Shaping a minibinder against a cyanobacterial acyl-CoA thioesterase

The surface covered by this binder was an exposed strand edge on an acyl-CoA thioesterase from Cyanophyceae, together with a neighbouring helix and several loops. The 77-residue minibinder paired its second strand with that edge and laid its third helix alongside. All structures and binding outcomes described here were computed, and none was measured.

Target sequence: MSEEQQNQPQLPPTDAIDSPSTQLLENWYKYPVRVQPHHTDYAGIVWHGSYIAWMEEARVECLRSIGIQFADLVALGCDLPVVDLSVRYHRSLHLGLPAVVKARMAEVSGVRIKWDYIIESPDSQELYVTAKVTLVALDREKGKIMRQLPASVQDVLSRLSTGVRG

Starting binder sequence: GLRLTYTRSRDPDGNIVEDVELTIPDSDLRPEVAERFLALPDDALLERFRAITGGDAELAASLVAFARRTRRSLVRN

A model of the two together, with the target as the first chain:
Amino acid sequence: MSEEQQNQPQLPPTDAIDSPSTQLLENWYKYPVRVQPHHTDYAGIVWHGSYIAWMEEARVECLRSIGIQFADLVALGCDLPVVDLSVRYHRSLHLGLPAVVKARMAEVSGVRIKWDYIIESPDSQELYVTAKVTLVALDREKGKIMRQLPASVQDVLSRLSTGVRG
Amino acid sequence: GLRLTYTRSRDPDGNIVEDVELTIPDSDLRPEVAERFLALPDDALLERFRAITGGDAELAASLVAFARRTRRSLVRN
């Protein structure tokens, strides 16, 4: 018999943070970038990996803007690895041009966090990338999916779901 | 386990559109499935991604970096 059958972990129960307000789903964090030579191949076209790095940067800055600092997650031993992603590359972005990475925490369900991304020109006339990414909270030391998000993260998310901010 | 797909198509204007999808099936129902995938060594993951992307080393490396960056940033960065 497989040991997996005996020890299936239970996902934490969902609570108010699993049903974020419409306001959270509608707010985009905007992360401006300008294409530098190291972002591109020899022809000046942005590498697929550069878009991915920008999305990660935008996510980190978005979390910082709402009071969740990456250093705090590190101190708690909490990793946020990807368990689901969908990326669509629509058209090329070229050396020297500006773009905006738009990131949104679209849904939080237990220990899973879904992110939406759009990468477009600053005037929104050219679409480069769309993406959806699901992260899961992992206890780095144990290599186990956490039972719940860290309390500090839950507190921040609670305030966002209950408050309207100008 | 792991499901990874890569497709190329043309939109109505003739532009090349590329889709990349990565999913760990049953991870919602059986978290230990995700835990086993997340524990794979980077070289094993890279080999799997290279096979699926038809040997595209740049794309495969980008996918490995993306799948593991949060985890690796706590150790190396």

At the start, the backbones of binder residues Glu18, Val20, Leu22 and Ile24 formed hydrogen bonds with the target's Tyr89, Val87, Leu85 and Val83, respectively. The binder's third helix ran past the target's Trp47, His48, Gly49 and Ile52. Each step changed a single binder residue and was compared with the parent, the best design up to that point.

The first step changed Asp26 to Glu, and predicted affinity rose. Asp26, in the loop after the pairing strand, had made no lasting contact with the target. Glu26 formed a salt bridge with the target's Arg112 and rested against its Ile145. Glutamate carries the same charge on a chain one methylene longer, so the extra reach probably mattered. The binder also shifted: its Ser27 and Asp28 gave up contacts with Arg112 and its Ile24 stopped packing against the target's Val83, while its Val20, Leu29 and Leu74 gained nonpolar contacts. This variant became the parent.

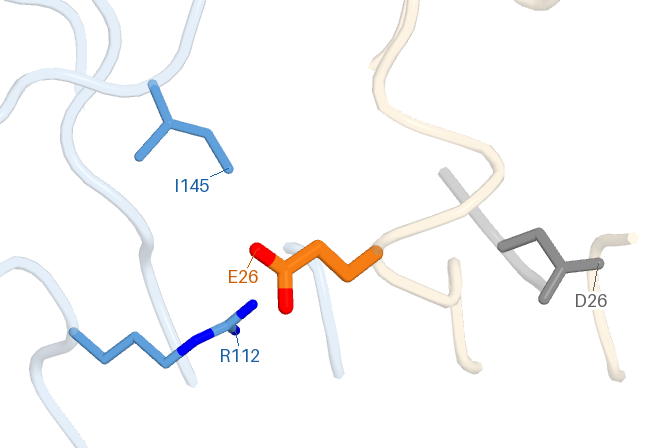
Asp26 to Glu beside the target's Arg112 and Ile145, with the old binder laid onto the new pose, the old side chain in gray, the new one in orange and target residues in blue. These views use one predicted model apiece and draw its polar contacts as dashes; the discussion ignores those that don't recur across predictions.

Changing Leu59 to Ser was predicted to impair binding. Leu59, in the third helix, had lain against the target's His48, whereas the short, polar serine found no steady partner. The pose moved, and the binder's Glu58, Phe66 and Leu74 lost contacts, although Leu22 and Leu29 gained some. Leucine's nonpolar bulk apparently helped seat the helix, and it was kept.

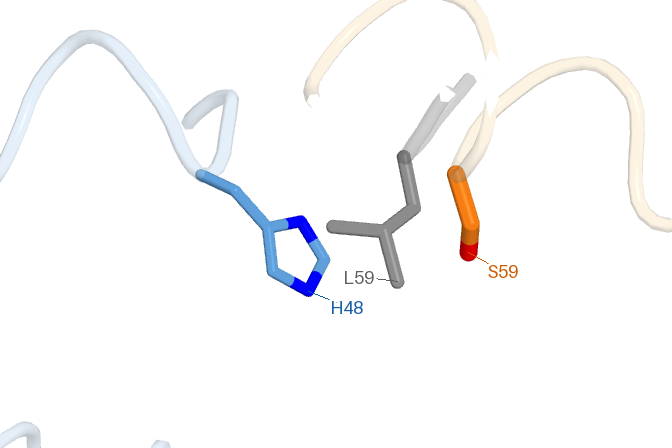
Leu59 to Ser near the target's His48, with the old binder laid onto the new pose.

With Ile24 changed to Ala, predicted affinity was far lower. In the parent, this strand residue made a backbone hydrogen bond with the target's Val83. Alanine can make the same bond in principle, yet the variant could not be placed on the target with confidence. Beta-branched side chains favor strand geometry, so isoleucine may have supported the binder's own structure here.

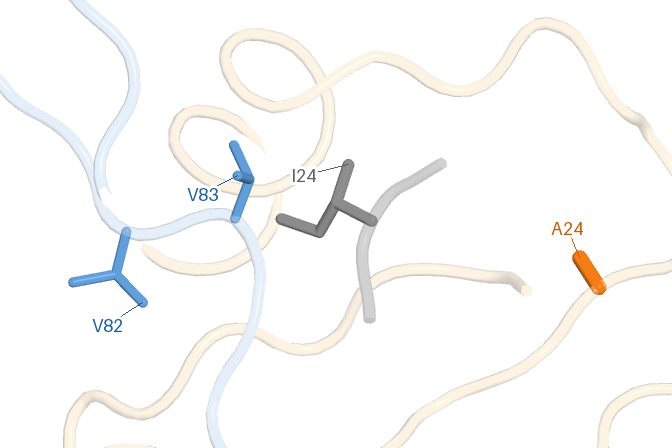
Ile24 to Ala near the target's Val82 and Val83, with the variant laid onto the parent's pose.

The next step changed Asn15 to Trp, and the modelled interface deteriorated severely. Asn15, near the beginning of the pairing strand, had only grazed the target's Arg91, and the tryptophan variant had no reliable binding position. So faint an original contact did not account for the loss. The parent stayed as it was.

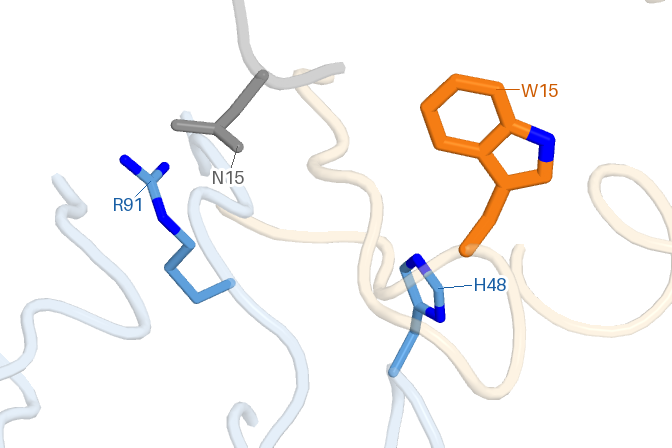
Asn15 to Trp near the target's His48 and Arg91, with the variant laid onto the parent's pose.

Changing Glu18 to Asn was predicted to improve binding. Glu18, in the pairing strand, had hydrogen-bonded to the target's His48 and lain against its Tyr89. The shorter, neutral asparagine kept only the backbone hydrogen bond with Tyr89. Elsewhere, the binder's Ile24 regained its packing against the target's Val83, Leu29 moved from the target's Ile145 to Pro81, and Glu21 left the target's Ser86 and came near the similarly charged Asp84. Since position 18 itself lost contacts, the benefit may have come from better seating farther along the strand. The design carrying Glu26 and Asn18 became the parent.

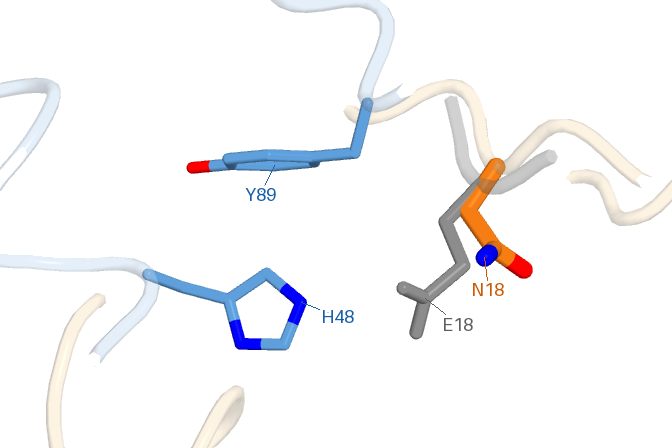
Glu18 to Asn beside the target's His48 and Tyr89.

Predicted affinity fell when Glu58 was changed to Ser. From the third helix, Glu58 had rested against the target's Trp47 and His48 and hydrogen-bonded to both the side chain and backbone of His48. Serine retained only the contact with Trp47. Its hydroxyl was probably too close to the helix to replace the far-reaching carboxylate, and the change was dropped.

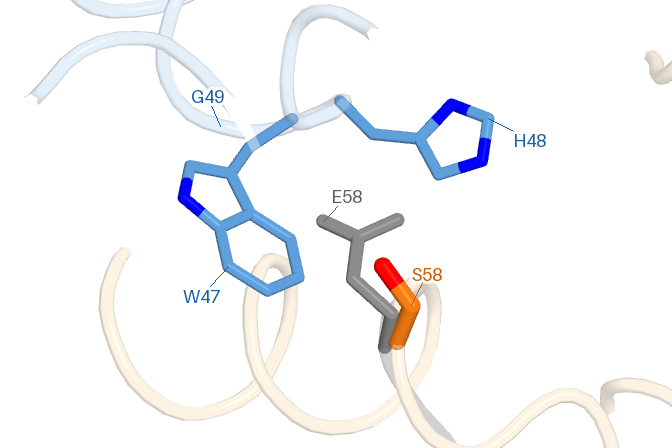
Glu58 to Ser beside the target's Trp47, His48 and Gly49.

Changing Ser62 to Ala made predicted affinity much lower. One helical turn beyond Glu58, Ser62 had sat against the target's His48 and hydrogen-bonded to the backbone of its Gly49. Alanine merely brushed Gly49, and the binder's Ile24 and Leu29 lost their packing against the target's Val83 and Pro81. Alanine is serine without the hydroxyl, which suggested that this small polar group helped fix the helix in place.

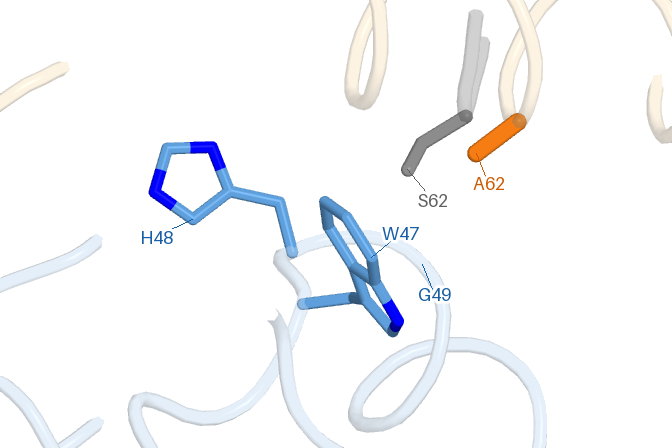
Ser62 to Ala beside the target's Trp47, His48 and Gly49.

The change of Leu22 to Ile left predicted affinity about the same. Both residues made the backbone hydrogen bond from the pairing strand to the target's Leu85. The side chains are equal in size and similarly nonpolar, and the difference in branching seemed to matter little. The parent kept Leu22.

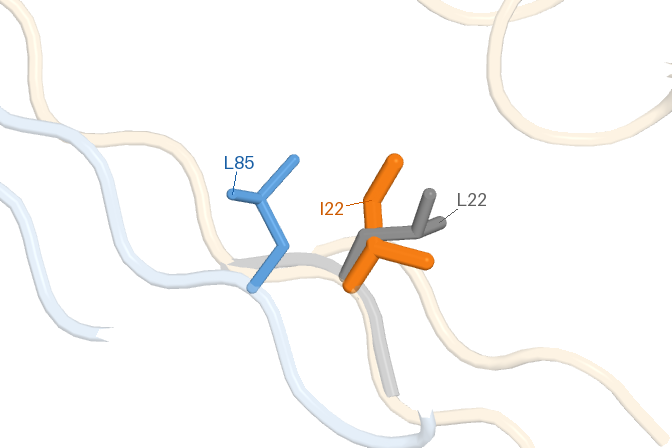
Leu22 to Ile beside the target's Leu85.

When Ile16 was changed to Asp, the modelled interface neither improved nor deteriorated appreciably. Ile16 had just skimmed the target's His90, and aspartate came only marginally into contact with Tyr89 and His90. This strand position lay at the rim of the interface, which probably explained its tolerance of a charge. The change was not carried forward.

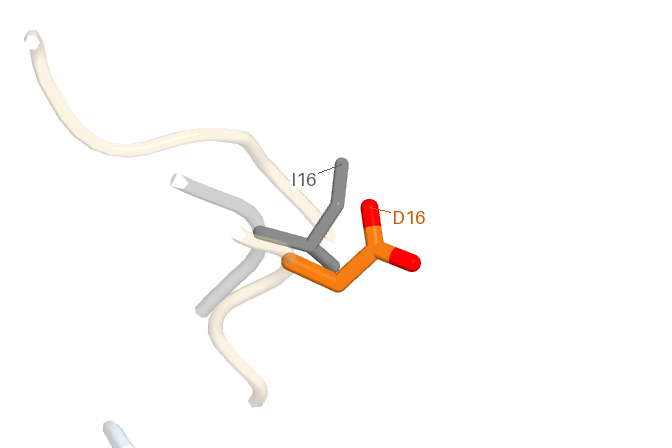
Ile16 to Asp, with no target residue close enough to be drawn.

Changing Arg30 to Gln was predicted to impair binding greatly. Arg30, in the loop before the first helix, had made only a glancing contact with the target's Gly143, and glutamine made no persistent one. The binder's Ile24, Leu29 and Ser62 lost packing against the target's Val83, Pro81 and His48, while Leu29 met the target's Ile145 and Thr70 bonded to the backbone of its Val82. Arginine's own contact could not explain the result, but it may have helped hold the loop in shape.

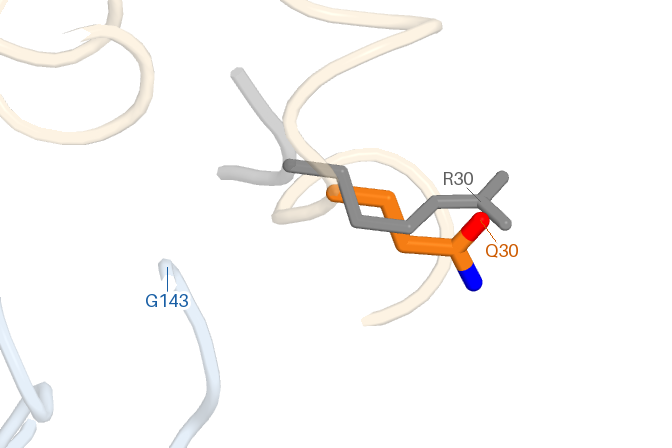
Arg30 to Gln near the target's Gly143.

Predicted affinity also fell steeply on changing Val17 to Ala. Both side chains lay against the target's Arg88, so the contacts offered no clear explanation. As at position 24, a beta-branched residue in the pairing strand had given way to one that favors helices, which may have made the strand less stable. Val17 was retained.

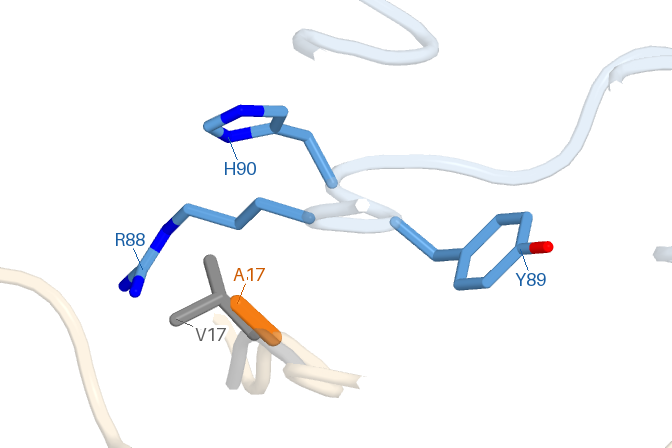
Val17 to Ala beside the target's Arg88, Tyr89 and His90.

With Asp19 changed to Gln, predicted affinity was essentially unchanged. Asp19 had formed a salt bridge from the pairing strand to the target's Arg88. Glutamine replaced it with a hydrogen bond and still packed against the arginine, although the binder's Val20 and Ile24 lost side-chain contacts. A neutral polar partner appeared to be enough for Arg88, but offered no advantage, so Asp19 remained.

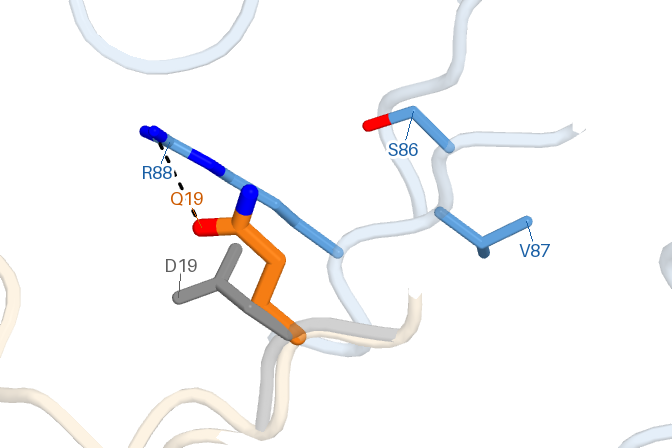
Asp19 to Gln beside the target's Ser86, Val87 and Arg88.

The modelled interface deteriorated markedly when Leu22 was changed to Tyr. Tyrosine kept the backbone hydrogen bond with the target's Leu85 and added packing against it. The binder's Leu29 moved from the target's Pro81 to Ile145, and its Glu21 and Arg76 picked up contacts. Given that isoleucine had been tolerated, the large ring and its hydroxyl probably fitted poorly in a space suited to a medium aliphatic side chain, despite the added contacts.

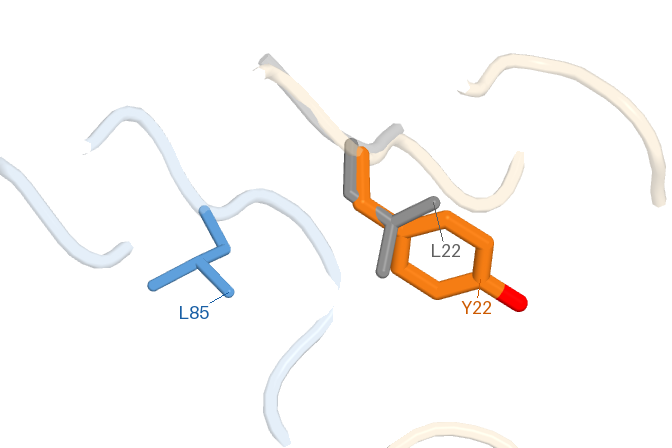
Leu22 to Tyr beside the target's Leu85.

Changing Asn15 to Ile gave a far lower predicted affinity. Like asparagine, isoleucine scarcely reached the target's Arg91, yet the binder's distant Ile24 and Leu29 lost their hold on the target's Val83 and Pro81, with Leu29 turning to Ile145. The local contacts again gave no reason. The results for tryptophan and isoleucine together suggested that a small polar residue suited the binder's own conformation at the start of this strand.

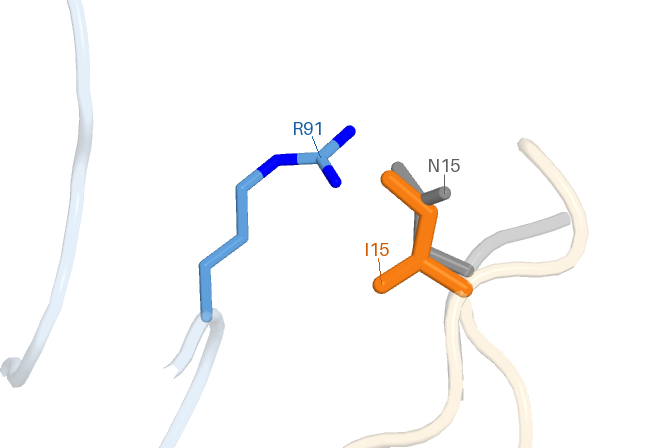
Asn15 to Ile near the target's Arg91.

Predicted affinity dropped sharply with the change of Glu26 to Arg. The salt bridge from this loop to the target's Arg112 was no longer possible, and no dependable arrangement of the complex emerged. Placing one positive charge opposite another had probably turned attraction into repulsion.

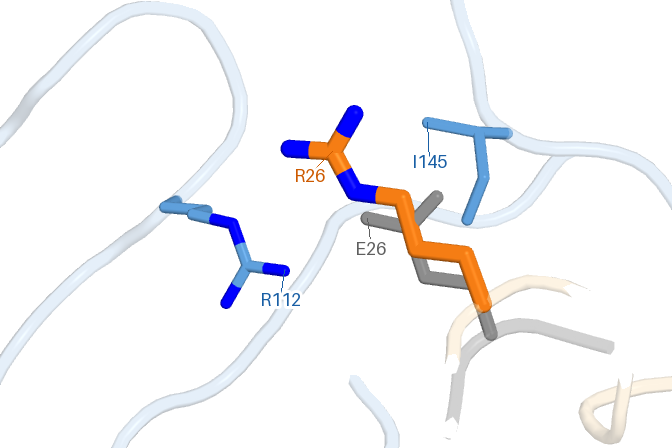
Glu26 to Arg near the target's Arg112 and Ile145, with the variant laid onto the parent's pose.

Changing Glu26 to Phe was likewise predicted to impair binding severely, leaving the binder's placement uncertain. Phenylalanine brought no positive charge, but could not form the salt bridge with the target's Arg112 either. Taken with aspartate and arginine, it suggested that this position needed both a negative charge and enough length to deliver it. Glu26 stayed.

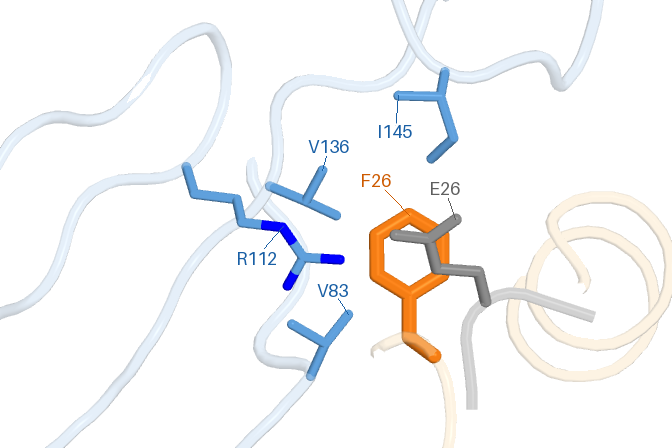
Glu26 to Phe near the target's Val83, Arg112, Val136 and Ile145, with the variant laid onto the parent's pose.

When Glu58 was changed to Trp, the modelled interface deteriorated greatly. The indole lay against the target's Asp41, Tyr42 and Trp47, but glutamate's hydrogen bonds and packing with His48 were gone. The binder's Ile24 and Leu29 also came away from the target's Val83 and Pro81, and Leu29 shifted to Ile145. Both serine and tryptophan had abandoned His48, which pointed to that interaction as the value of glutamate here.

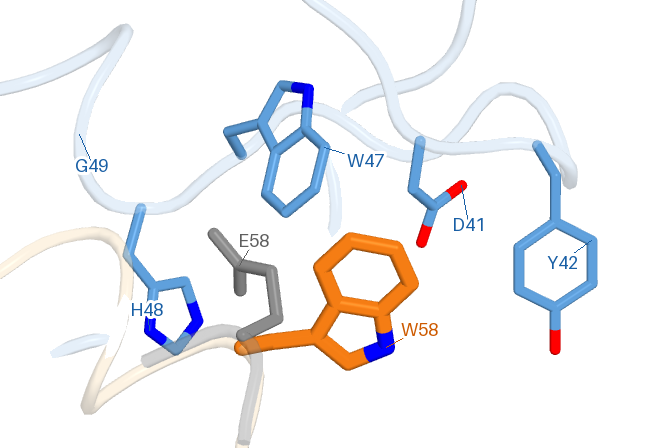
Glu58 to Trp beside the target's Asp41, Tyr42, Trp47, His48 and Gly49.

The best design overall therefore carried two changes, Asp26 to Glu and Glu18 to Asn. Its predicted affinity was far higher than that of the starting binder, and its interface was modelled with confidence.

Final binder sequence: GLRLTYTRSRDPDGNIVNDVELTIPESDLRPEVAERFLALPDDALLERFRAITGGDAELAASLVAFARRTRRSLVRN

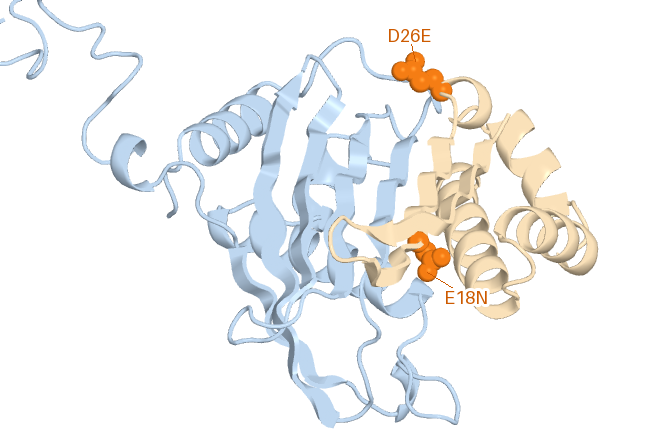
The whole final complex, with the target in pale blue, the binder in pale orange and the side chains that differ from the start as orange spheres.

For this target, the predictions favored a binder strand paired through positions 18, 20, 22 and 24 with the target's edge from Tyr89 to Val83. They preferred beta-branched residues at 17 and 24, asparagine over glutamate at 18, and leucine or isoleucine at 22. Either aspartate or glutamine at 19 served the target's Arg88. In the following loop, they favored glutamate at 26, reaching the target's Arg112.

On the third helix, the predictions favored Glu58, Leu59 and Ser62 around the target's His48 and Gly49, combining long and short hydrogen-bonding side chains with a nonpolar one. The binder's Phe66, against the target's Ile52, Val82 and Leu85, and its Arg69, paired with the target's Glu56, also contributed contacts but were never varied. The changes to avoid, according to the models, were aromatic rings at 22, 26 and 58, a positive charge at 26, and trimming the side chains at 17, 24, 58, 59 or 62. Hydrophobic replacements for Asn15 and glutamine in place of Arg30 were also strongly disfavored, even though those positions hardly met the target.